The binder covers a patch of a gammaproteobacterial sulfotransferase family protein made up of two helical stretches and the loop that leads into the second. The patch mixes aliphatic side chains with acidic, basic and neutral polar ones. The binder is a 69-residue minibinder. Every structure and binding effect described here comes from computation, and none has been measured.

Target sequence: MSSIEPEEKIFCIGFHKTGTKSLAAALTELGYRVHGPAWTQDQQVCRSLDQLQERAFSVIEAYDAFQDNPWPLLWESLRASYPKARFILTWREADRWLSSAVRYFGHQKTPMRALIYGEDAASPIGYEQRYLQRYSAHNNAVRAAFKGAENFLELNFEQEAGWKALCDFLHKPLPKMPFPHKNKGD

Starting binder sequence: MENLEGLDEIQLAFLKALARMGKENDEFEGEDPAELAEYLKEFMAENENFSIAEFAEKYREYKAKKAKQ

A model of the two together, with the target as the first chain:
Amino acid sequence: MSSIEPEEKIFCIGFHKTGTKSLAAALTELGYRVHGPAWTQDQQVCRSLDQLQERAFSVIEAYDAFQDNPWPLLWESLRASYPKARFILTWREADRWLSSAVRYFGHQKTPMRALIYGEDAASPIGYEQRYLQRYSAHNNAVRAAFKGAENFLELNFEQEAGWKALCDFLHKPLPKMPFPHKNKGD
Amino acid sequence: MENLEGLDEIQLAFLKALARMGKENDEFEGEDPAELAEYLKEFMAENENFSIAEFAEKYREYKAKKAKQ
């Protein structure tokens, strides 16, 4: 099945633990075929960013929206290759993000996190400063690159975020159901 | 830990994370925010890559020395 036009692709480039599952559910409700996360346990694909990017780009045609790893890592290539696509940065205050990452990932290691944070920091406990630095650097770099861009939306689901902001950005009518809330930190 | 002047973005996020994650480590919640912030600034200037556990241990040692003076 053919996907939407390249300029209508939606790249969600917010880091994991920023409400990406809620966003994926919302995009699915709006009719988009959503991809991600993928390849988190694949040692060969996660050996380098270049190999991960090659694999990721091979699936873009088959989907409409992309979220969670590897998509945030690829934001620069995606911006260059799909300059008219829509980009969404989900974010949280860094302390809330770190707390969530530590609670959820714990000591669990993955090849994807080894690629993101370093071989020695494939899980966050013991490496919290590096996780914070990487997360903050990512958000700052994205914000700087998309400053003033009309095809860019920031969403913080712990603040004012929901159907209105998303649907206005995507030019979609508001659904009648409540905005999805996945993986709440209750 | 409000009103922590002189911290950059990462330093402030780290202190906030310490406060949020450290229920069992309440040692920071009762601390003078200005003293904690100043110690963190000097610690981060001398230590490029460290964990929350490393920072907490060093701060406890610092406070223990001061408490015995």

On the target, the first helical stretch contributes A94, D95, R96, L98, S99, V102 and R103. The loop contributes I125, G126 and Y127, and the second helical stretch E128, Q129, R130, L132, Q133, S136 and N140. Each step makes a replacement in the incumbent, the best design up to that point, and is judged against it. The first incumbent is the starting design, whose position on the target cannot be modelled with confidence.

Step 1, I10H, leaves predicted binding essentially unchanged. The replacement exchanges a branched hydrocarbon in the binder's first helix for a polar imidazole ring. Neither version has a dependable placement on the target, so no contact can be assigned to either side chain. The binder keeps I10.

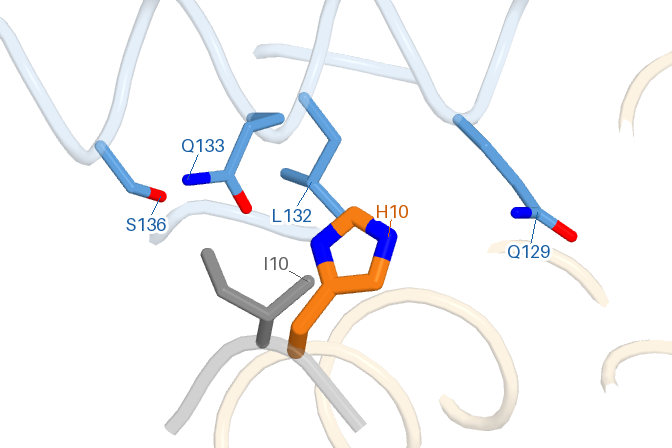
I10H beside target residues Q129, L132, Q133 and S136, with the old side chain gray, the new one orange and the target's residues blue. Throughout, dashed lines are the polar contacts of just the one model drawn; some don't hold up in repeat predictions, and the text doesn't count them.

In step 2, N49D makes little difference to predicted binding. Aspartate is close to asparagine in size and shape but adds a negative charge to this binder loop. The arrangement of the complex is uncertain with either residue, and the replacement is dropped.

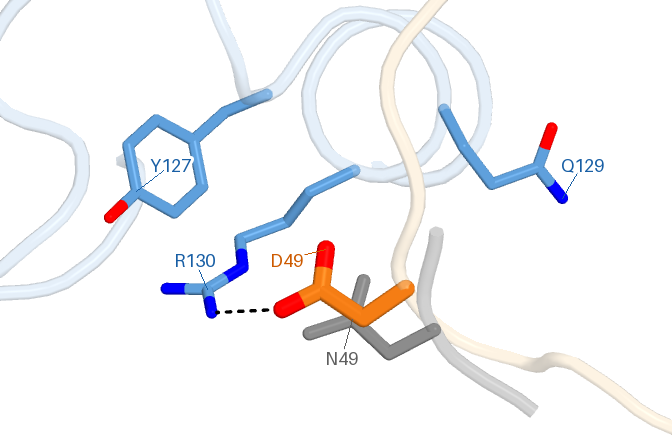
N49D with target residues Y127, Q129 and R130.

F14N, in step 3, is predicted to impair binding. A large aromatic side chain in the first helix gives way to a small polar amide. The loss of nonpolar surface may matter, as may the weak tendency of asparagine to form helices, but neither design is placed reliably enough to check this against contacts. F14 stays in the incumbent.

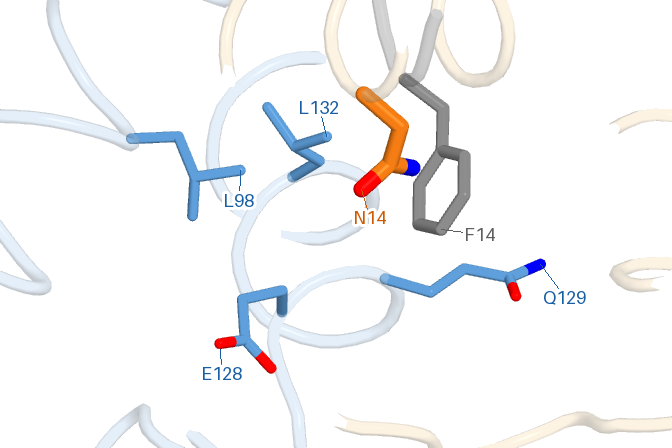
F14N among target residues L98, E128, Q129 and L132.

With A13S in step 4, predicted binding is about the same. Serine adds a hydroxyl to a small side chain in the first helix and takes up little extra room. The binder still has no well-defined position on the target, and A13 is retained.

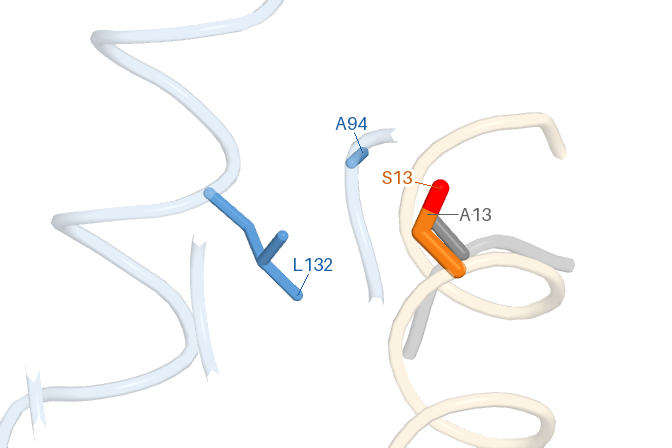
A13S with target residues A94 and L132.

Step 5 introduces E48D, with no appreciable effect on predicted binding. This conservative replacement shortens an acidic loop residue of the binder by one methylene group and preserves its charge. The modelled complex remains uncertain, and the incumbent stands.

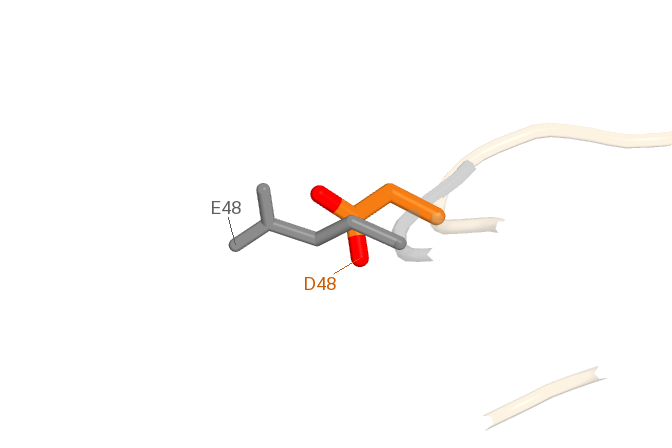
E48D, with no target residue close enough to be drawn.

Predicted binding is again unchanged in step 6, with S51Q. Glutamine puts a longer, still polar side chain in the loop just ahead of the binder's third helix. Neither design settles convincingly on the target, and the replacement is not carried forward.

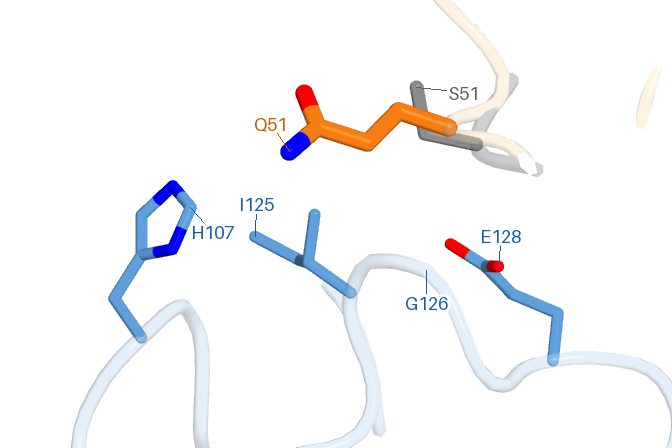
S51Q with target residues H107, I125, G126 and E128, the old binder laid onto the new pose.

At the same position, S51M in step 7 is predicted to diminish binding. Methionine is about as long as the glutamine that was tolerated, which suggests that the difficulty lies in polarity more than in length. That inference is tentative, since none of the three versions yields trustworthy contacts. The binder keeps S51.

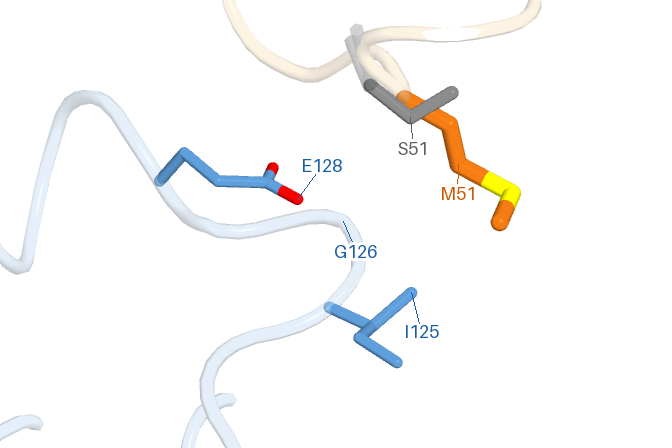
S51M with target residues I125, G126 and E128, the old binder laid onto the new pose.

In step 8, R20K reduces predicted binding. Lysine preserves the positive charge at this position in the first helix, but it is shorter than arginine and lacks the flat guanidinium group that can donate hydrogen bonds in several directions. Charge alone appears to be insufficient, although the uncertain placement leaves any target partner unidentified. R20 is retained.

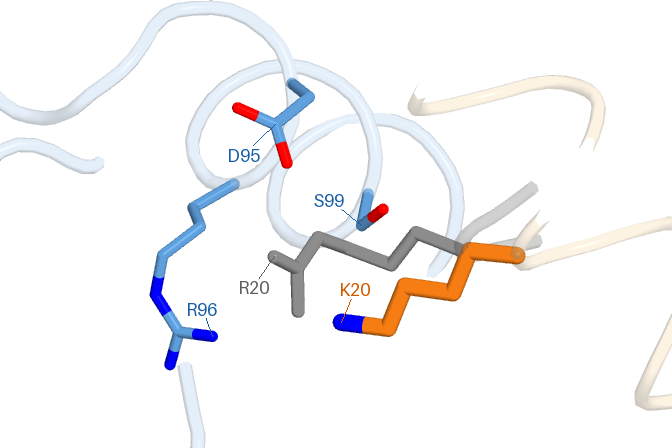
R20K near target residues D95, R96 and S99.

R20Q, in step 9, is also predicted to impair binding. Glutamine can form hydrogen bonds but carries no charge. Taken with the lysine result, this suggests a preference for arginine's combination of reach, charge and hydrogen bonding, again without a reliable complex to confirm it. The starting design remains the incumbent.

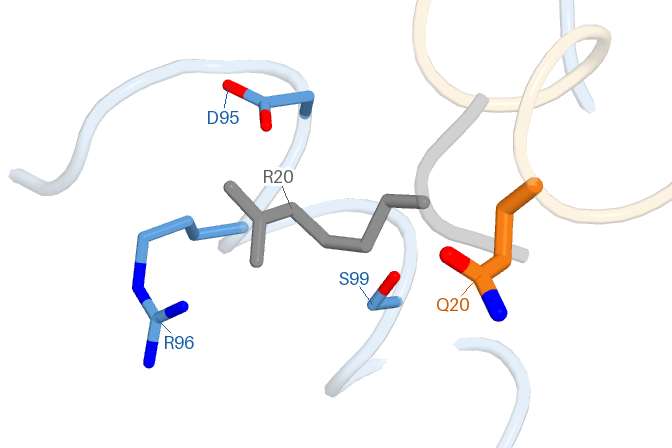
R20Q near target residues D95, R96 and S99.

Step 10, A17Y, is predicted to improve binding. The design with alanine has no dependable placement, whereas the design with tyrosine takes up a confident one. From the binder's first helix, Y17 lies against target residues D95, L98 and S99 in one helical stretch and E128 in the other. A methyl group could hardly span these residues, so the broad ring probably supplies an anchor that fixes the binder across both parts of the site. The A17Y design becomes the incumbent.

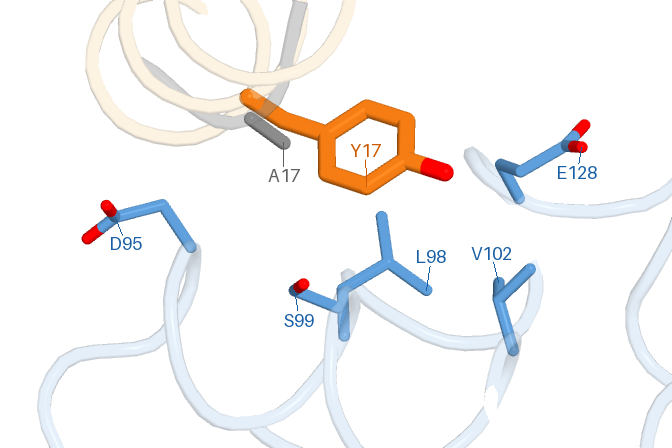
A17Y among target residues D95, L98, S99, V102 and E128.

In step 11, F14M is predicted to boost binding. One helical turn from Y17, the binder's F14 rests against target L132. Methionine keeps that contact and extends it to E128 and Q129. Its flexible, unbranched chain plausibly follows this surface better than a rigid ring, lying along the leucine and the hydrocarbon portions of its polar neighbours. Both residues are nonpolar, unlike the asparagine that fared poorly in the starting design. M14 is carried forward with Y17.

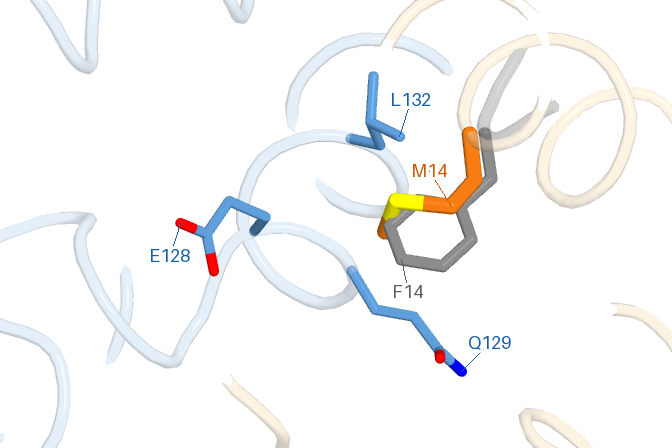
F14M against target residues E128, Q129 and L132.

Predicted binding is improved by I52A in step 12. In the binder's third helix, I52 makes only glancing contact with target E128. With alanine, the backbone at position 52 forms a hydrogen bond to E128, and the binder's Y17 gains a hydrogen bond to the same glutamate. A likely reading is that removing the branched side chain lets E128 settle between polar partners from two binder helices. The smaller residue thus seems to help by making room, and A52 joins the incumbent.

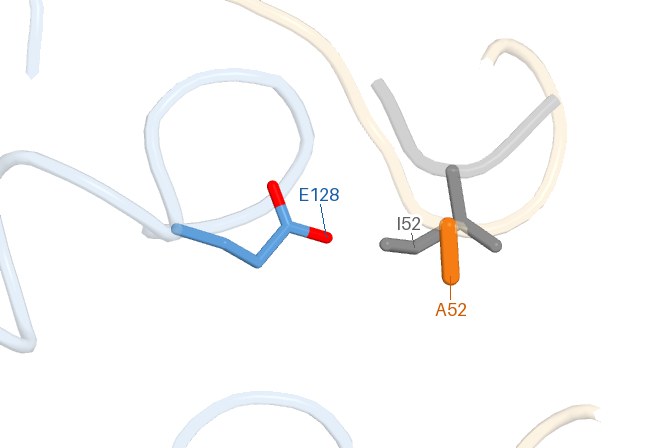
I52A beside target residue E128.

L7F, in step 13, has no clear effect on predicted binding. Position 7 lies in the loop before the binder's first helix, and neither leucine nor phenylalanine maintains contact with the target. The added aromatic surface apparently has nothing on the target to rest against. The incumbent keeps L7.

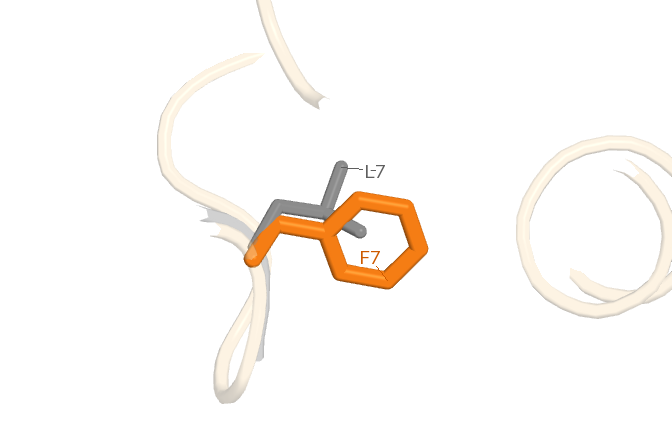
L7F, with no target residue near enough to be drawn.

Step 14 makes the replacement K16R, and predicted binding is effectively unchanged. Both side chains extend from the first helix to lie against target D95, and neither is modelled as forming a salt bridge with it. Either long basic residue seems able to provide this contact, so the guanidinium group brings no evident advantage here. K16 is retained.

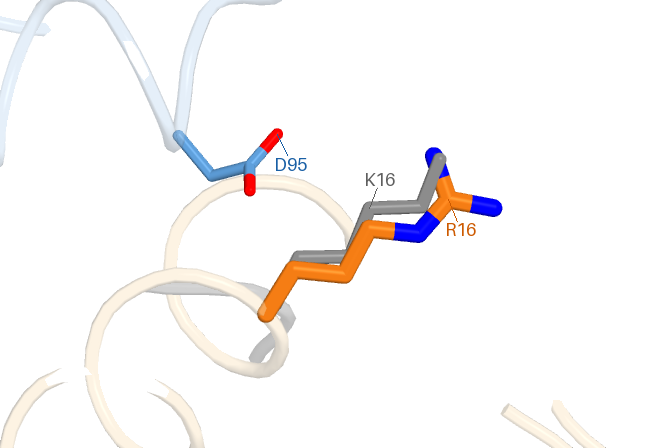
K16R beside target residue D95.

M21Y, in step 15, is predicted to improve binding. The binder's M21, one turn beyond Y17 in the first helix, only brushes target S99, and the tyrosine has no persistent contact with the target at all. The contacts therefore do not explain the gain. An effect on the binder's own packing is possible but unestablished. Y21 enters the incumbent alongside M14, Y17 and A52.

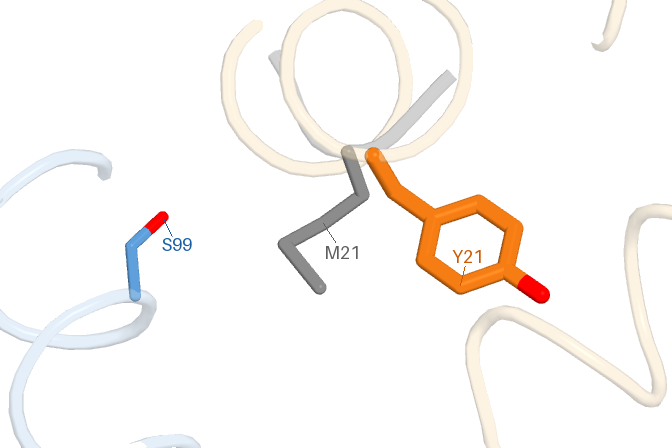
M21Y with target residue S99.

In step 16, Y17L is predicted to diminish binding sharply. In the incumbent, Y17 lies against target D95, L98, S99, V102 and E128 and forms a hydrogen bond to E128. Leucine keeps only the packing against L98 and E128, and its side chain cannot form a hydrogen bond.

The disturbance spreads along the interface. The binder's M14 loses target Q129, the A52 backbone loses its hydrogen bond to E128, and R20 moves away from the like-charged target R96. Binder residues E9 and A13 come to rest on target A94, with E9 now close to another acid, target E93. These changes suggest that the binder shifts when the ring is removed, and that hydrophobic character alone cannot replace the reach and hydroxyl of tyrosine. The incumbent keeps Y17.

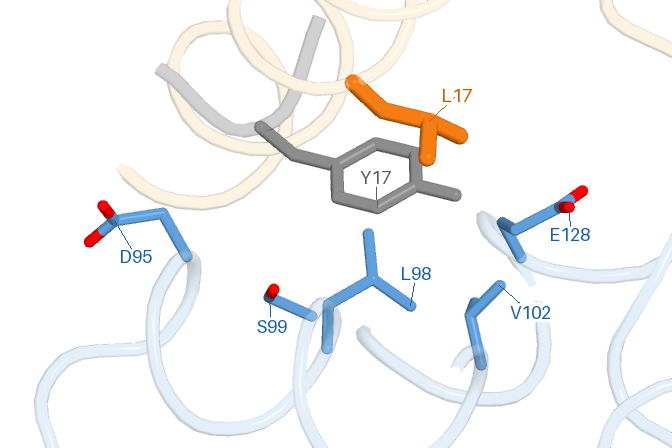
Y17L among target residues D95, L98, S99, V102 and E128.

With M14K in step 17, predicted binding is greatly reduced. Lysine forms a salt bridge with target E128 and still touches L132, but it gives up methionine's packing against E128 and Q129, and the binder's Y17 loses contact with target V102. The ion pair may not repay the cost of drawing a charged group out of water and into a packed site. Lysine may also disturb a glutamate that already has partners in Y17 and A52. Together with the asparagine result, this points to a preference for a nonpolar side chain at position 14, and M14 stays.

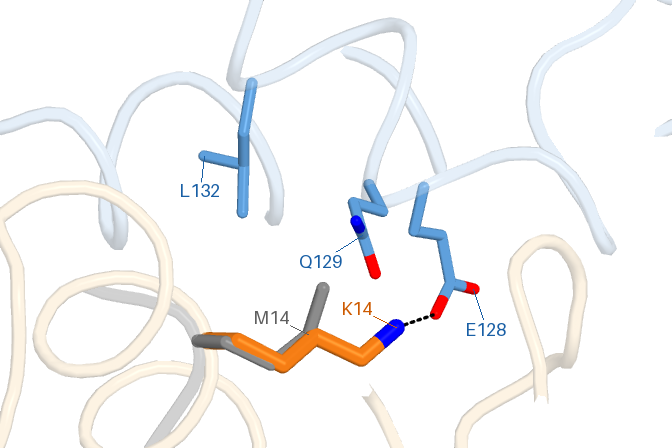
M14K against target residues E128, Q129 and L132.

The best design overall is the incumbent from step 15, F14M/A17Y/M21Y/I52A. Its predicted binding is far better than that of the starting design, and its interface is modelled with confidence.

Final binder sequence: MENLEGLDEIQLAMLKYLARYGKENDEFEGEDPAELAEYLKEFMAENENFSAAEFAEKYREYKAKKAKQ

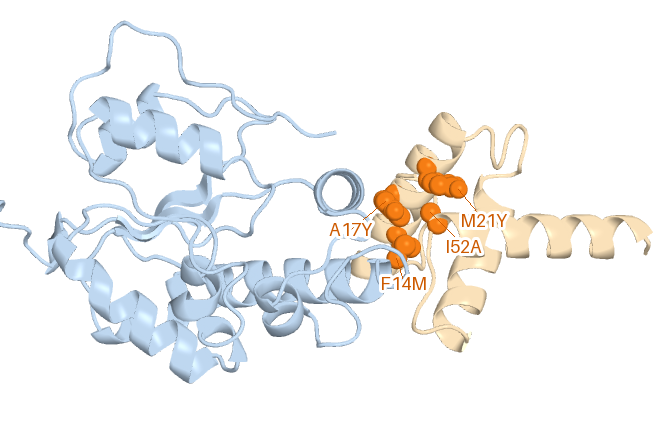
The whole final complex, with the target pale blue, the binder pale orange and the side chains that differ from the start as orange spheres.

The predictions favor a binder that lays one helix across both helical stretches of the target. They favor tyrosine at binder position 17, where it spans target D95, L98, S99, V102 and E128, and flexible, nonpolar methionine at position 14, against E128, Q129 and L132. A small residue at position 52 appears to let both the backbone there and Y17 form hydrogen bonds to E128. Arginine is the preferred residue of those tried at position 20, on evidence from the uncertainly placed starting design. In the final model it forms a salt bridge with target D95 and a hydrogen bond to S99, despite the nearby positive charge of R96. Lysine and arginine serve equally at position 16, and tyrosine is favored over methionine at position 21 for reasons the interface does not reveal.

Other contacts complete the modelled interface, though their individual contributions are not established. The binder's I10 and A13 cover target L132, with I10 also reaching Q133, while E9 forms a hydrogen bond to N140 and E24 a salt bridge with R103. Beyond the first helix, the binder's M44 rests on target Q129, N49 lies against Y127, and F50 pairs backbone to backbone with G126.

The predictions argue against a smaller aliphatic residue at position 17, branched bulk at position 52 and, less securely, methionine at position 51. They also disfavor polar or charged side chains at position 14, even one that forms a salt bridge. Target E128 appears best served by close packing and uncharged hydrogen-bond partners.